The binder covers a patch of strands and loops on a heavy-metal-associated domain-containing protein from Sphingobacteriaceae. The strands mix nonpolar, polar and charged side chains, and one adjoining loop is strongly acidic.

The target, possibly one domain of the full protein: MDVLIFKTSVATPGQASRLQPLLSALADIKQYTFDLEDCDRVLRIVSSRIEPQTINHILRIAGFSCEELK

The starting binder, a nanobody (VHH): DVQLVESGGGLVQPGGSLRLSCAASGFTSSRYVIGWFRQAPGKEREFIGAINWSGGRTYYAVSEKGRFTISRDNSKNTLYLQMNSLRPEDTAVYYCAAKLKGFPRRTVSYYEYWGQGTLVTVSS

Structure prediction before any mutation:
Amino acid sequence: MDVLIFKTSVATPGQASRLQPLLSALADIKQYTFDLEDCDRVLRIVSSRIEPQTINHILRIAGFSCEELK
Amino acid sequence: DVQLVESGGGLVQPGGSLRLSCAASGFTSSRYVIGWFRQAPGKEREFIGAINWSGGRTYYAVSEKGRFTISRDNSKNTLYLQMNSLRPEDTAVYYCAAKLKGFPRRTVSYYEYWGQGTLVTVSS
């Protein structure tokens, strides 16, 4: 299991909810959480084999910035 | 190689102030939160507050509102806990600890790295 941490531009719970169908469609994501109180508006993903670039792509298509915190 | 080292503990009179330091080394990314905890004799570790390593945003336990301030020295990889208006019930070993962002800030079990602690004694 890998933990991926991203800084995002997702600002509201409503915006986070719109991403749920896209993220839930990825079988390799075991769980994810938005921490919108964090100044980086963090997305945490627990996955078996997801490349960070896949997450970046999904958020970008939905109109949000996304940068992995390494 | 992540290391956290607390310092600055000691004996202080009630009503006094003390500044604790947490020297952090080996952190390779902005993905960590550093928290301050304390443990009084016979009690469980208690969350005081936390700071994002990269953004400087602070979070405090409701019970510590107004007396304690967490800050960071950007040039020294060091965090501080400024404690004012100290009371005998603040006597405890104070720890700094680090966890990944996105996990609950108040939950001891998510903190992966811990310092050895520094003792603060508040007594007349």
């Amino acid at each position: 299991m890998d933990v991926l941490i991203f800084k995002t531009s997702v600002a509201t719970p409503g915006q986070a909810s719109r991403l749920q169908p896209l993220l839930s469609a990825l079988a390799d994501i075991k769980q994810y959480t938005f921490d919108l109180e964090d100044c980086d508006r963090v997305l945490r993903i627990v996955s078996s084999r997801i490349e960070p670039q896949t997450i970046n792509h999904i958020l970008r298509i939905a109109g949000f910035s996304c940068e992995e915190l390494k | 190689d992540v290391q956290l080292v607390e310092s600055g503990g000691g004996l202080v009179q009630p009503g006094g102030s003390l500044r604790l330091s947490c020297a952090a080394s080996g952190f390779t990314s902005s993905r960590y939160v550093i928290g301050w905890f304390r443990q009084a004799p016979g009690k469980e570790r208690e969350f005081i507050g936390a700071i994002n390593w990269s953004g400087g945003r602070t979070y405090y336990a409701v019970s510590e509102k107004g007396r304690f301030t967490i800050s960071r020295d950007n040039s020294k990889n060091t965090l501080y806990l400024q404690m004012n208006s100290l009371r005998p019930e603040d006597t405890a070993v104070y720890y700094c600890a680090a966890k990944l962002k996105g996990f609950p800030r108040r939950t001891v079990s998510y903190y992966e790295y811990w310092g050895q602690g520094t003792l603060v004694t508040v007594s007349s």

Numbering runs sequentially along each chain, without an antibody scheme. The target's strands contribute Val3, Ile5, Thr33, Asp35, Val42 and Arg44, while its loops contribute Glu37, Asp38, Cys39, Asp40, Leu69 and Lys70. All swaps lie in the nanobody's binding loops, CDR1 to CDR3.

Every structure and outcome here is a computer prediction, unconfirmed by experiment. The starting design is the first running best, and its placement on the target is too uncertain to assign contacts.

## Position 101

What does Lys101→Tyr do in CDR3, where the lysine has no known partner?

Computed binding goes down, and the swap is dropped. An aromatic ring replaces a positive charge that might suit the acidic loop, but this candidate also lacks a reliable placement, so that explanation is tentative.

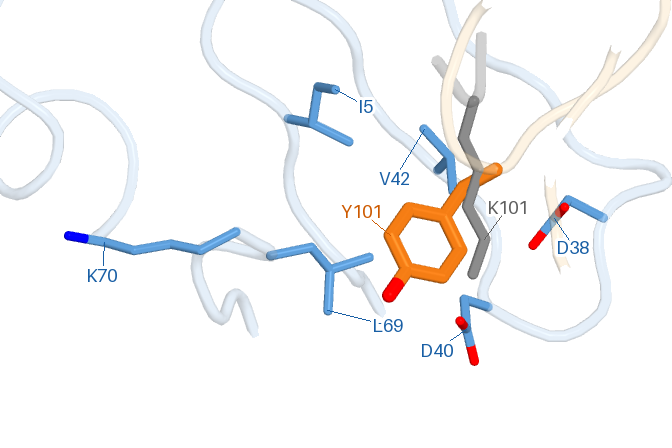
Lys101→Tyr is shown with the old side chain gray, the new one orange and target residues, including Asp38, Asp40 and Val42, blue. Each close-up shows one of several predicted models, with close polar atoms joined by dashes; the description keeps to bonds found in a majority of the models.

## Positions 100 and 105

Neither residue has assignable contacts, so how do the CDR3 swaps Leu100→Asp and Arg105→His fare?

The pair sends computed binding down and is discarded. Placement stays uncertain, though a more negative loop may be a poor match for an acidic surface.

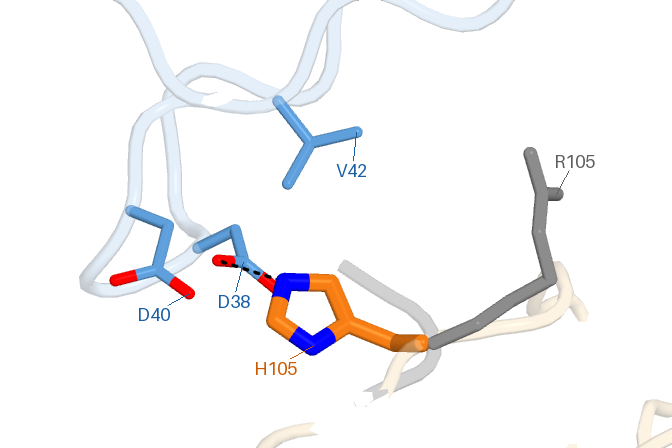
Arg105→His appears with target Asp38, Asp40 and Val42, the old binder overlaid on the new pose.

## Position 57

What follows from Arg57→Phe in CDR2, where the arginine's partners are unknown?

Computed binding goes down, so the arginine stays. There are no dependable contacts to explain why.

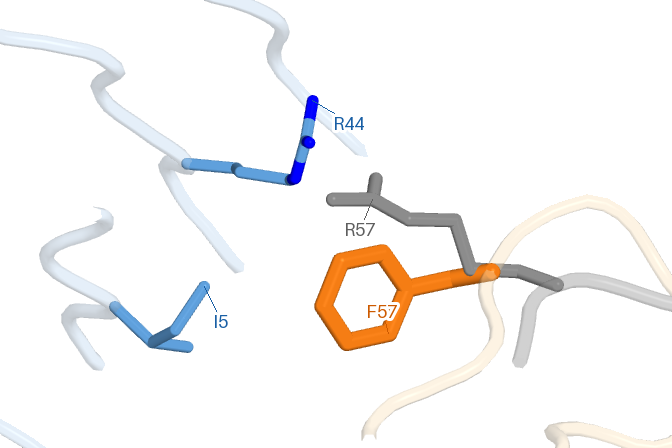
Arg57→Phe appears with target Ile5 and Arg44, the old binder overlaid on the new pose.

## Positions 31 and 103

What happens when Arg31→Ser in CDR1 joins Phe103→Thr in CDR3, both at sites without established contacts?

Computed binding stays about level, and the running best is unchanged. This candidate does settle into a definite position: Ser31 rests against target Ile5 and hydrogen-bonds to the backbone of target Leu69, while Thr103 lies against target Arg44.

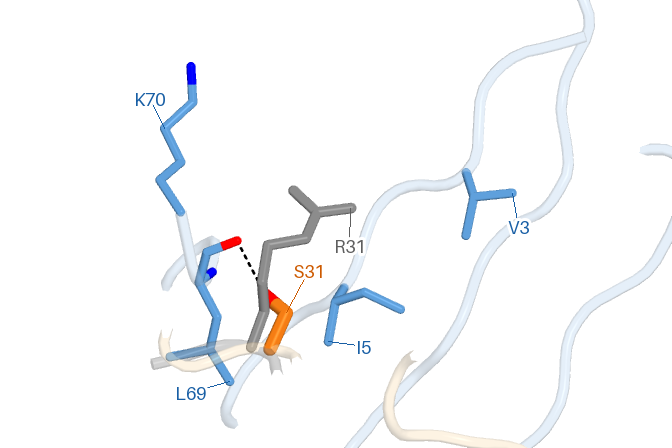
Arg31→Ser is shown with target Val3, Ile5, Leu69 and Lys70.

## Positions 55, 101 and 107

With the original contacts unknown, what comes of Gly55→Ser in CDR2 plus Lys101→Glu and Thr107→Ser in CDR3?

Together they take computed binding down, and none is kept. The candidate cannot be placed reliably. Reversing a positive charge might repel the acidic loop, but the three effects cannot be separated.

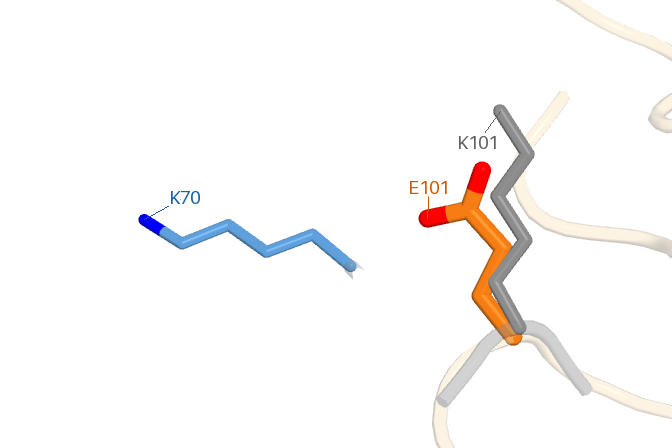
Lys101→Glu appears with target Lys70, the old binder overlaid on the new pose.

## Positions 31 and 55

How does the design respond to Arg31→Leu in CDR1 and Gly55→Tyr in CDR2, where neither old residue has a known partner?

Computed binding goes down, leaving the start as the running best. One swap removes charge and the other adds bulk, but the uncertain structure cannot show which matters.

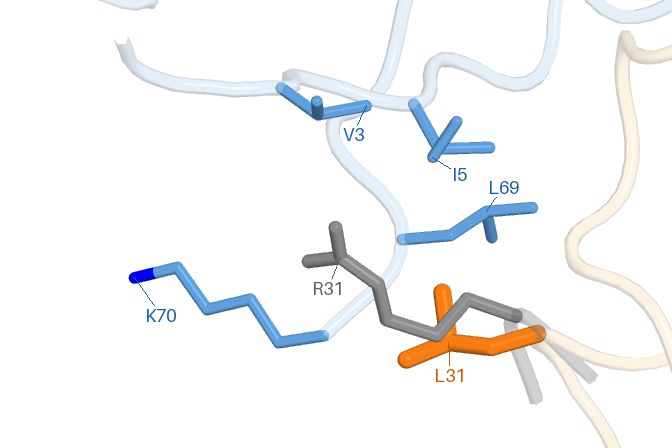
Arg31→Leu is shown with target Val3, Ile5, Leu69 and Lys70.

## Position 103

What does Phe103→Leu do alone, replacing a CDR3 ring whose contacts are undefined?

Computed binding goes up, making this the running best. The binder now has a clear placement, with Leu103 against target Arg44. A smaller nonpolar side chain may fit along the arginine's hydrocarbon stem better than the ring does.

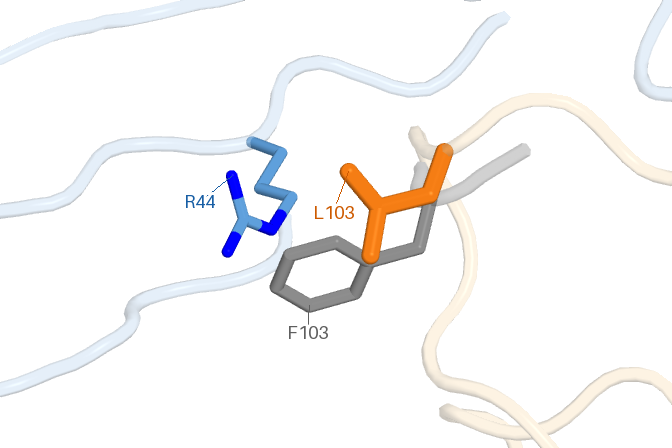
Phe103→Leu is shown with target Arg44.

## Positions 33, 55 and 108

What comes of Val33→His in CDR1, Gly55→Ser in CDR2 and Val108→Ala in CDR3, where no old residue consistently meets the target?

The trio moves computed binding up and is carried forward. Binder His33 hydrogen-bonds to target Asp38, Ser55 grazes target Cys39, and Ala108 has no regular partner. Elsewhere, binder Asn52 gains a hydrogen bond to target Asp40 and binder Tyr59 settles against target Asp38, while binder Arg57 loses its bond to the backbone of target Glu37. Better hydrogen bonding to the acidic loop is a plausible cause, though no single swap can be credited.

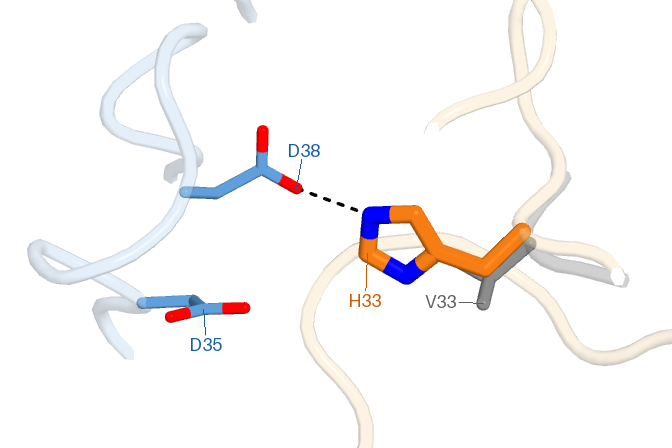
Val33→His is shown with target Asp35 and Asp38.

## Positions 103 and 105

In CDR3, Leu103 lies against target Arg44, and Arg105 forms salt bridges with target Asp35, Glu37 and Asp38. What do Leu103→Gln and Arg105→His do?

Computed binding goes down sharply, and both are rejected. The placement becomes uncertain. Histidine, shorter and mostly neutral, probably cannot replace those salt bridges, and polar glutamine may also pack less well than leucine.

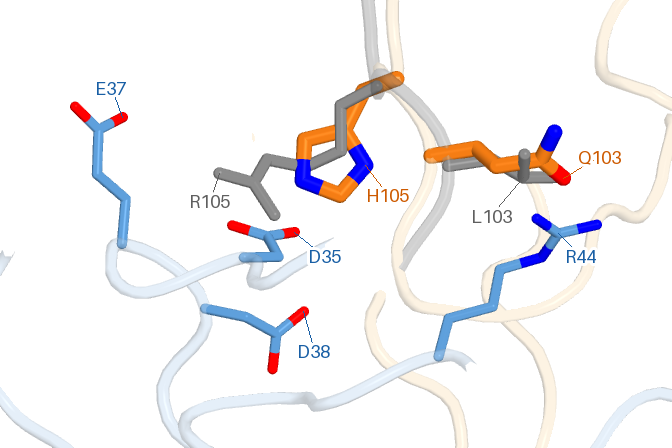
Arg105→His and Leu103→Gln are shown with target Asp35, Glu37, Asp38 and Arg44.

## Position 34

Ile34 in CDR1 makes no lasting contact with the target. How does Ile34→Leu fare?

Computed binding goes up, and the swap joins the running best. Leu34 has no regular partner either, so contacts do not explain the gain. Its different branching might adjust the packing beneath the loop.

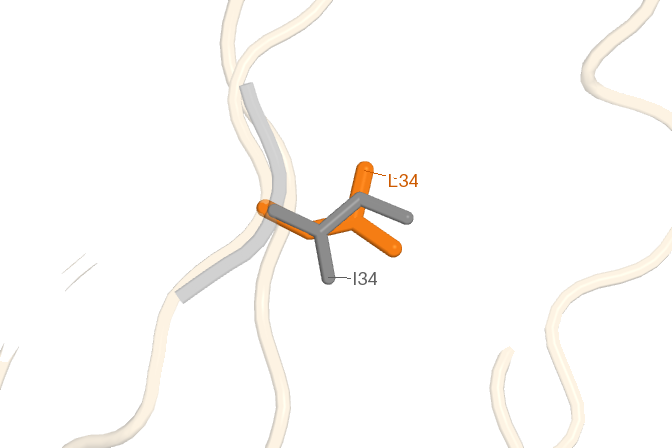
Ile34→Leu is shown with no target residue near enough to draw.

## Position 104

What happens with Pro104→Asp, at a CDR3 proline that has no consistent target partner?

This candidate takes computed binding up and becomes the running best. Asp104 finds no steady partner, but binder Leu100 now rests on target Val3. Removing proline's backbone constraint may let the loop sit more favorably.

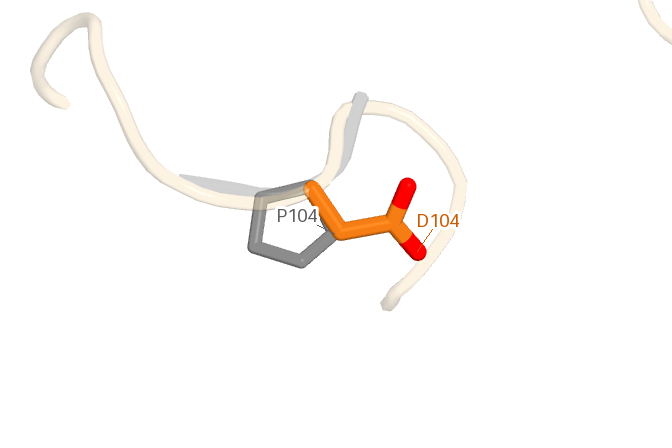
Pro104→Asp is shown with no target residue in drawing range.

## Positions 101 and 105

In CDR3, Lys101 forms a salt bridge with target Asp40 and leans on target Val42, while Arg105 pairs with target Asp35 and Glu37. What follows from Lys101→Trp and Arg105→Thr?

Computed binding goes far down, so both old residues stay. No reliable placement remains. Losing two positive charges that face acidic residues is the likely cause, although tryptophan's bulk could contribute.

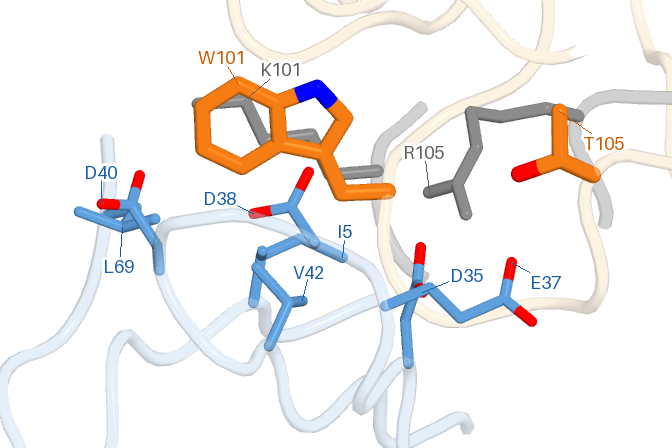
Lys101→Trp and Arg105→Thr are shown with target residues including Asp35, Glu37, Asp40 and Val42.

## Position 102

Gly102 in CDR3 hydrogen-bonds through its backbone to target Thr33. What does Gly102→Leu do?

It drives computed binding steeply down and is dropped. The binder's position is no longer clear. There may be no room for a side chain here, or the loop may need a backbone shape that glycine adopts most easily.

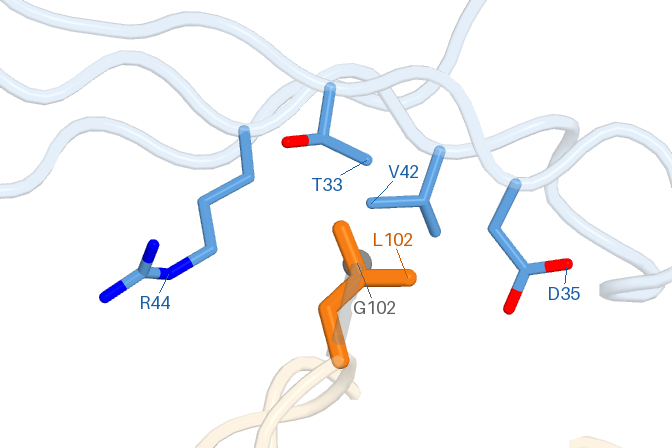
Gly102→Leu is shown with target Thr33, Asp35, Val42 and Arg44.

## Positions 29 and 59

Ser29 in CDR1 has no regular partner, while Tyr59 in CDR2 lies against target Asp38 and hydrogen-bonds to it and to the backbone of target Cys39. How do Ser29→Ala and Tyr59→Leu fare?

Computed binding goes up, and both are kept. Ala29 makes no lasting contact, and Leu59 only brushes target Glu37. However, binder Thr28 now meets target Lys70, and binder Arg106 gains a salt bridge to target Glu37. These gains may outweigh the lost tyrosine bonds, though either swap could be responsible.

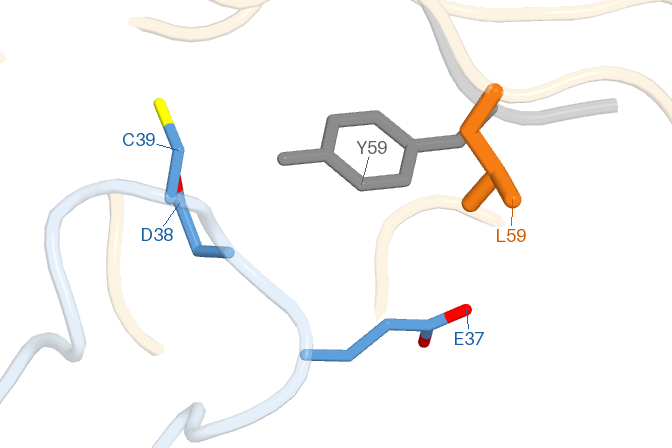
Tyr59→Leu is shown with target Glu37, Asp38 and Cys39.

## Position 59

Leu59 in CDR2 just grazes target Glu37. What comes of Leu59→Asp?

Computed binding goes down a long way, and leucine stays. Asp59 has no steady partner, and binder Arg106 loses its bridge to target Glu37, although binder Arg105 gains one to target Asp38. A negative charge so near the acidic loop probably repels it.

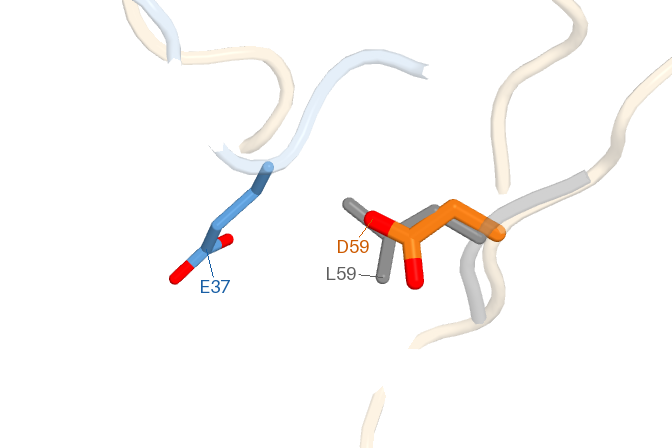
Leu59→Asp is shown with target Glu37.

## Positions 31 and 54

Arg31 in CDR1 hydrogen-bonds to the backbones of target Val3 and Leu69 and lies along target Ile5, Leu69 and Lys70. Ser54 in CDR2 skims target Asp40. What do Arg31→Ile and Ser54→Phe do?

The pair pulls computed binding sharply down and is discarded. The placement turns uncertain. Isoleucine lacks arginine's reach and side-chain hydrogen bonds, and phenylalanine may crowd the acidic loop, so either could account for the loss.

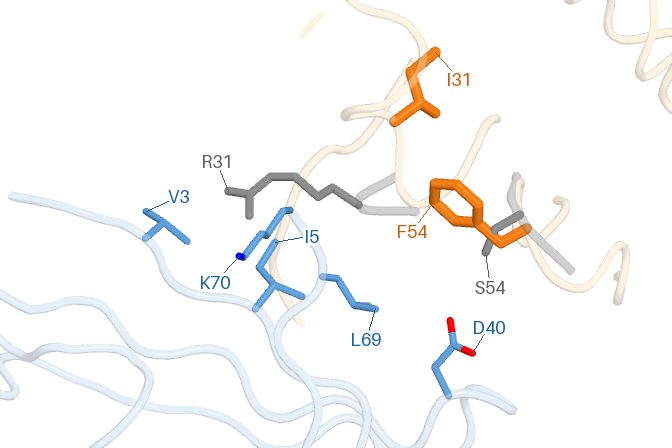
Arg31→Ile and Ser54→Phe appear with target Val3, Ile5, Asp40, Leu69 and Lys70, the candidate overlaid on the earlier design's pose.

## Position 28

Thr28 in CDR1 rests against target Lys70. What does Thr28→Ala change?

Computed binding holds roughly steady, and the running best keeps threonine. Ala28 only brushes target Lys70, which suggests that the fuller contact adds little.

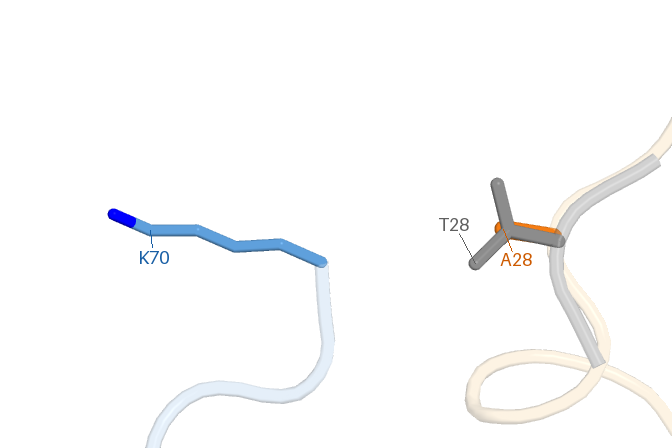
Thr28→Ala is shown with target Lys70.

## The overall best

The best design carries Ser29→Ala, Val33→His, Ile34→Leu, Gly55→Ser, Tyr59→Leu, Phe103→Leu, Pro104→Asp and Val108→Ala. Its computed binding is far above that of the start, and its interface is predicted with confidence.

Its sequence: DVQLVESGGGLVQPGGSLRLSCAASGFTASRYHLGWFRQAPGKEREFIGAINWSSGRTLYAVSEKGRFTISRDNSKNTLYLQMNSLRPEDTAVYYCAAKLKGLDRRTASYYEYWGQGTLVTVSS

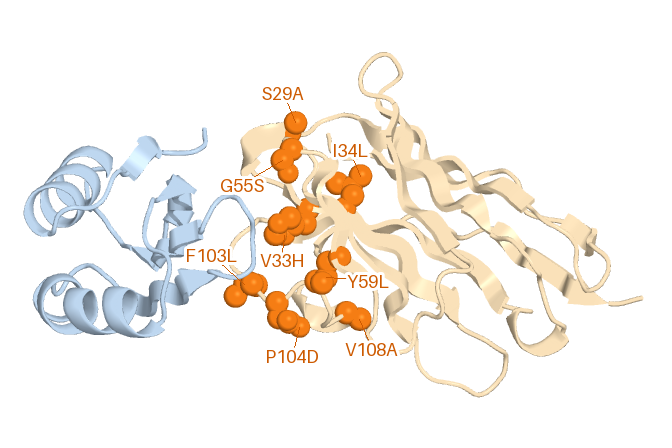
The whole final complex is shown with the target pale blue, the binder pale orange and side chains that differ from the start as orange spheres.

## What this target wants

The predictions favor positive charges and hydrogen-bond donors facing the acidic loop. Binder Lys101 pairs with target Asp40, and binder Arg105 and Arg106 with target Glu37. Binder His33 and Asn52 hydrogen-bond to target Asp38, with Asn52 also reaching target Asp40, while binder Arg57 rests on target Cys39.

Over the strands, they favor moderately sized nonpolar side chains and a close backbone approach: binder Leu100 on target Val3 and Ile5, binder Leu103 on target Arg44, and binder Gly102 bonded to target Thr33. Near target Leu69 and Lys70, binder Ser30 and the long Arg31 supply packing and hydrogen bonds to the target backbone, while binder position 28 tolerates alanine. Binder Leu34 and Asp104 improve computed binding without steady target contacts of their own.

The clearest things to avoid in the binder are a bulky side chain at 102 and an acidic one at 59. The predictions also disfavor giving up Lys101 and, on evidence from combined swaps only, removing Arg105 or pairing a nonpolar residue at 31 with an aromatic one at 54 or 55.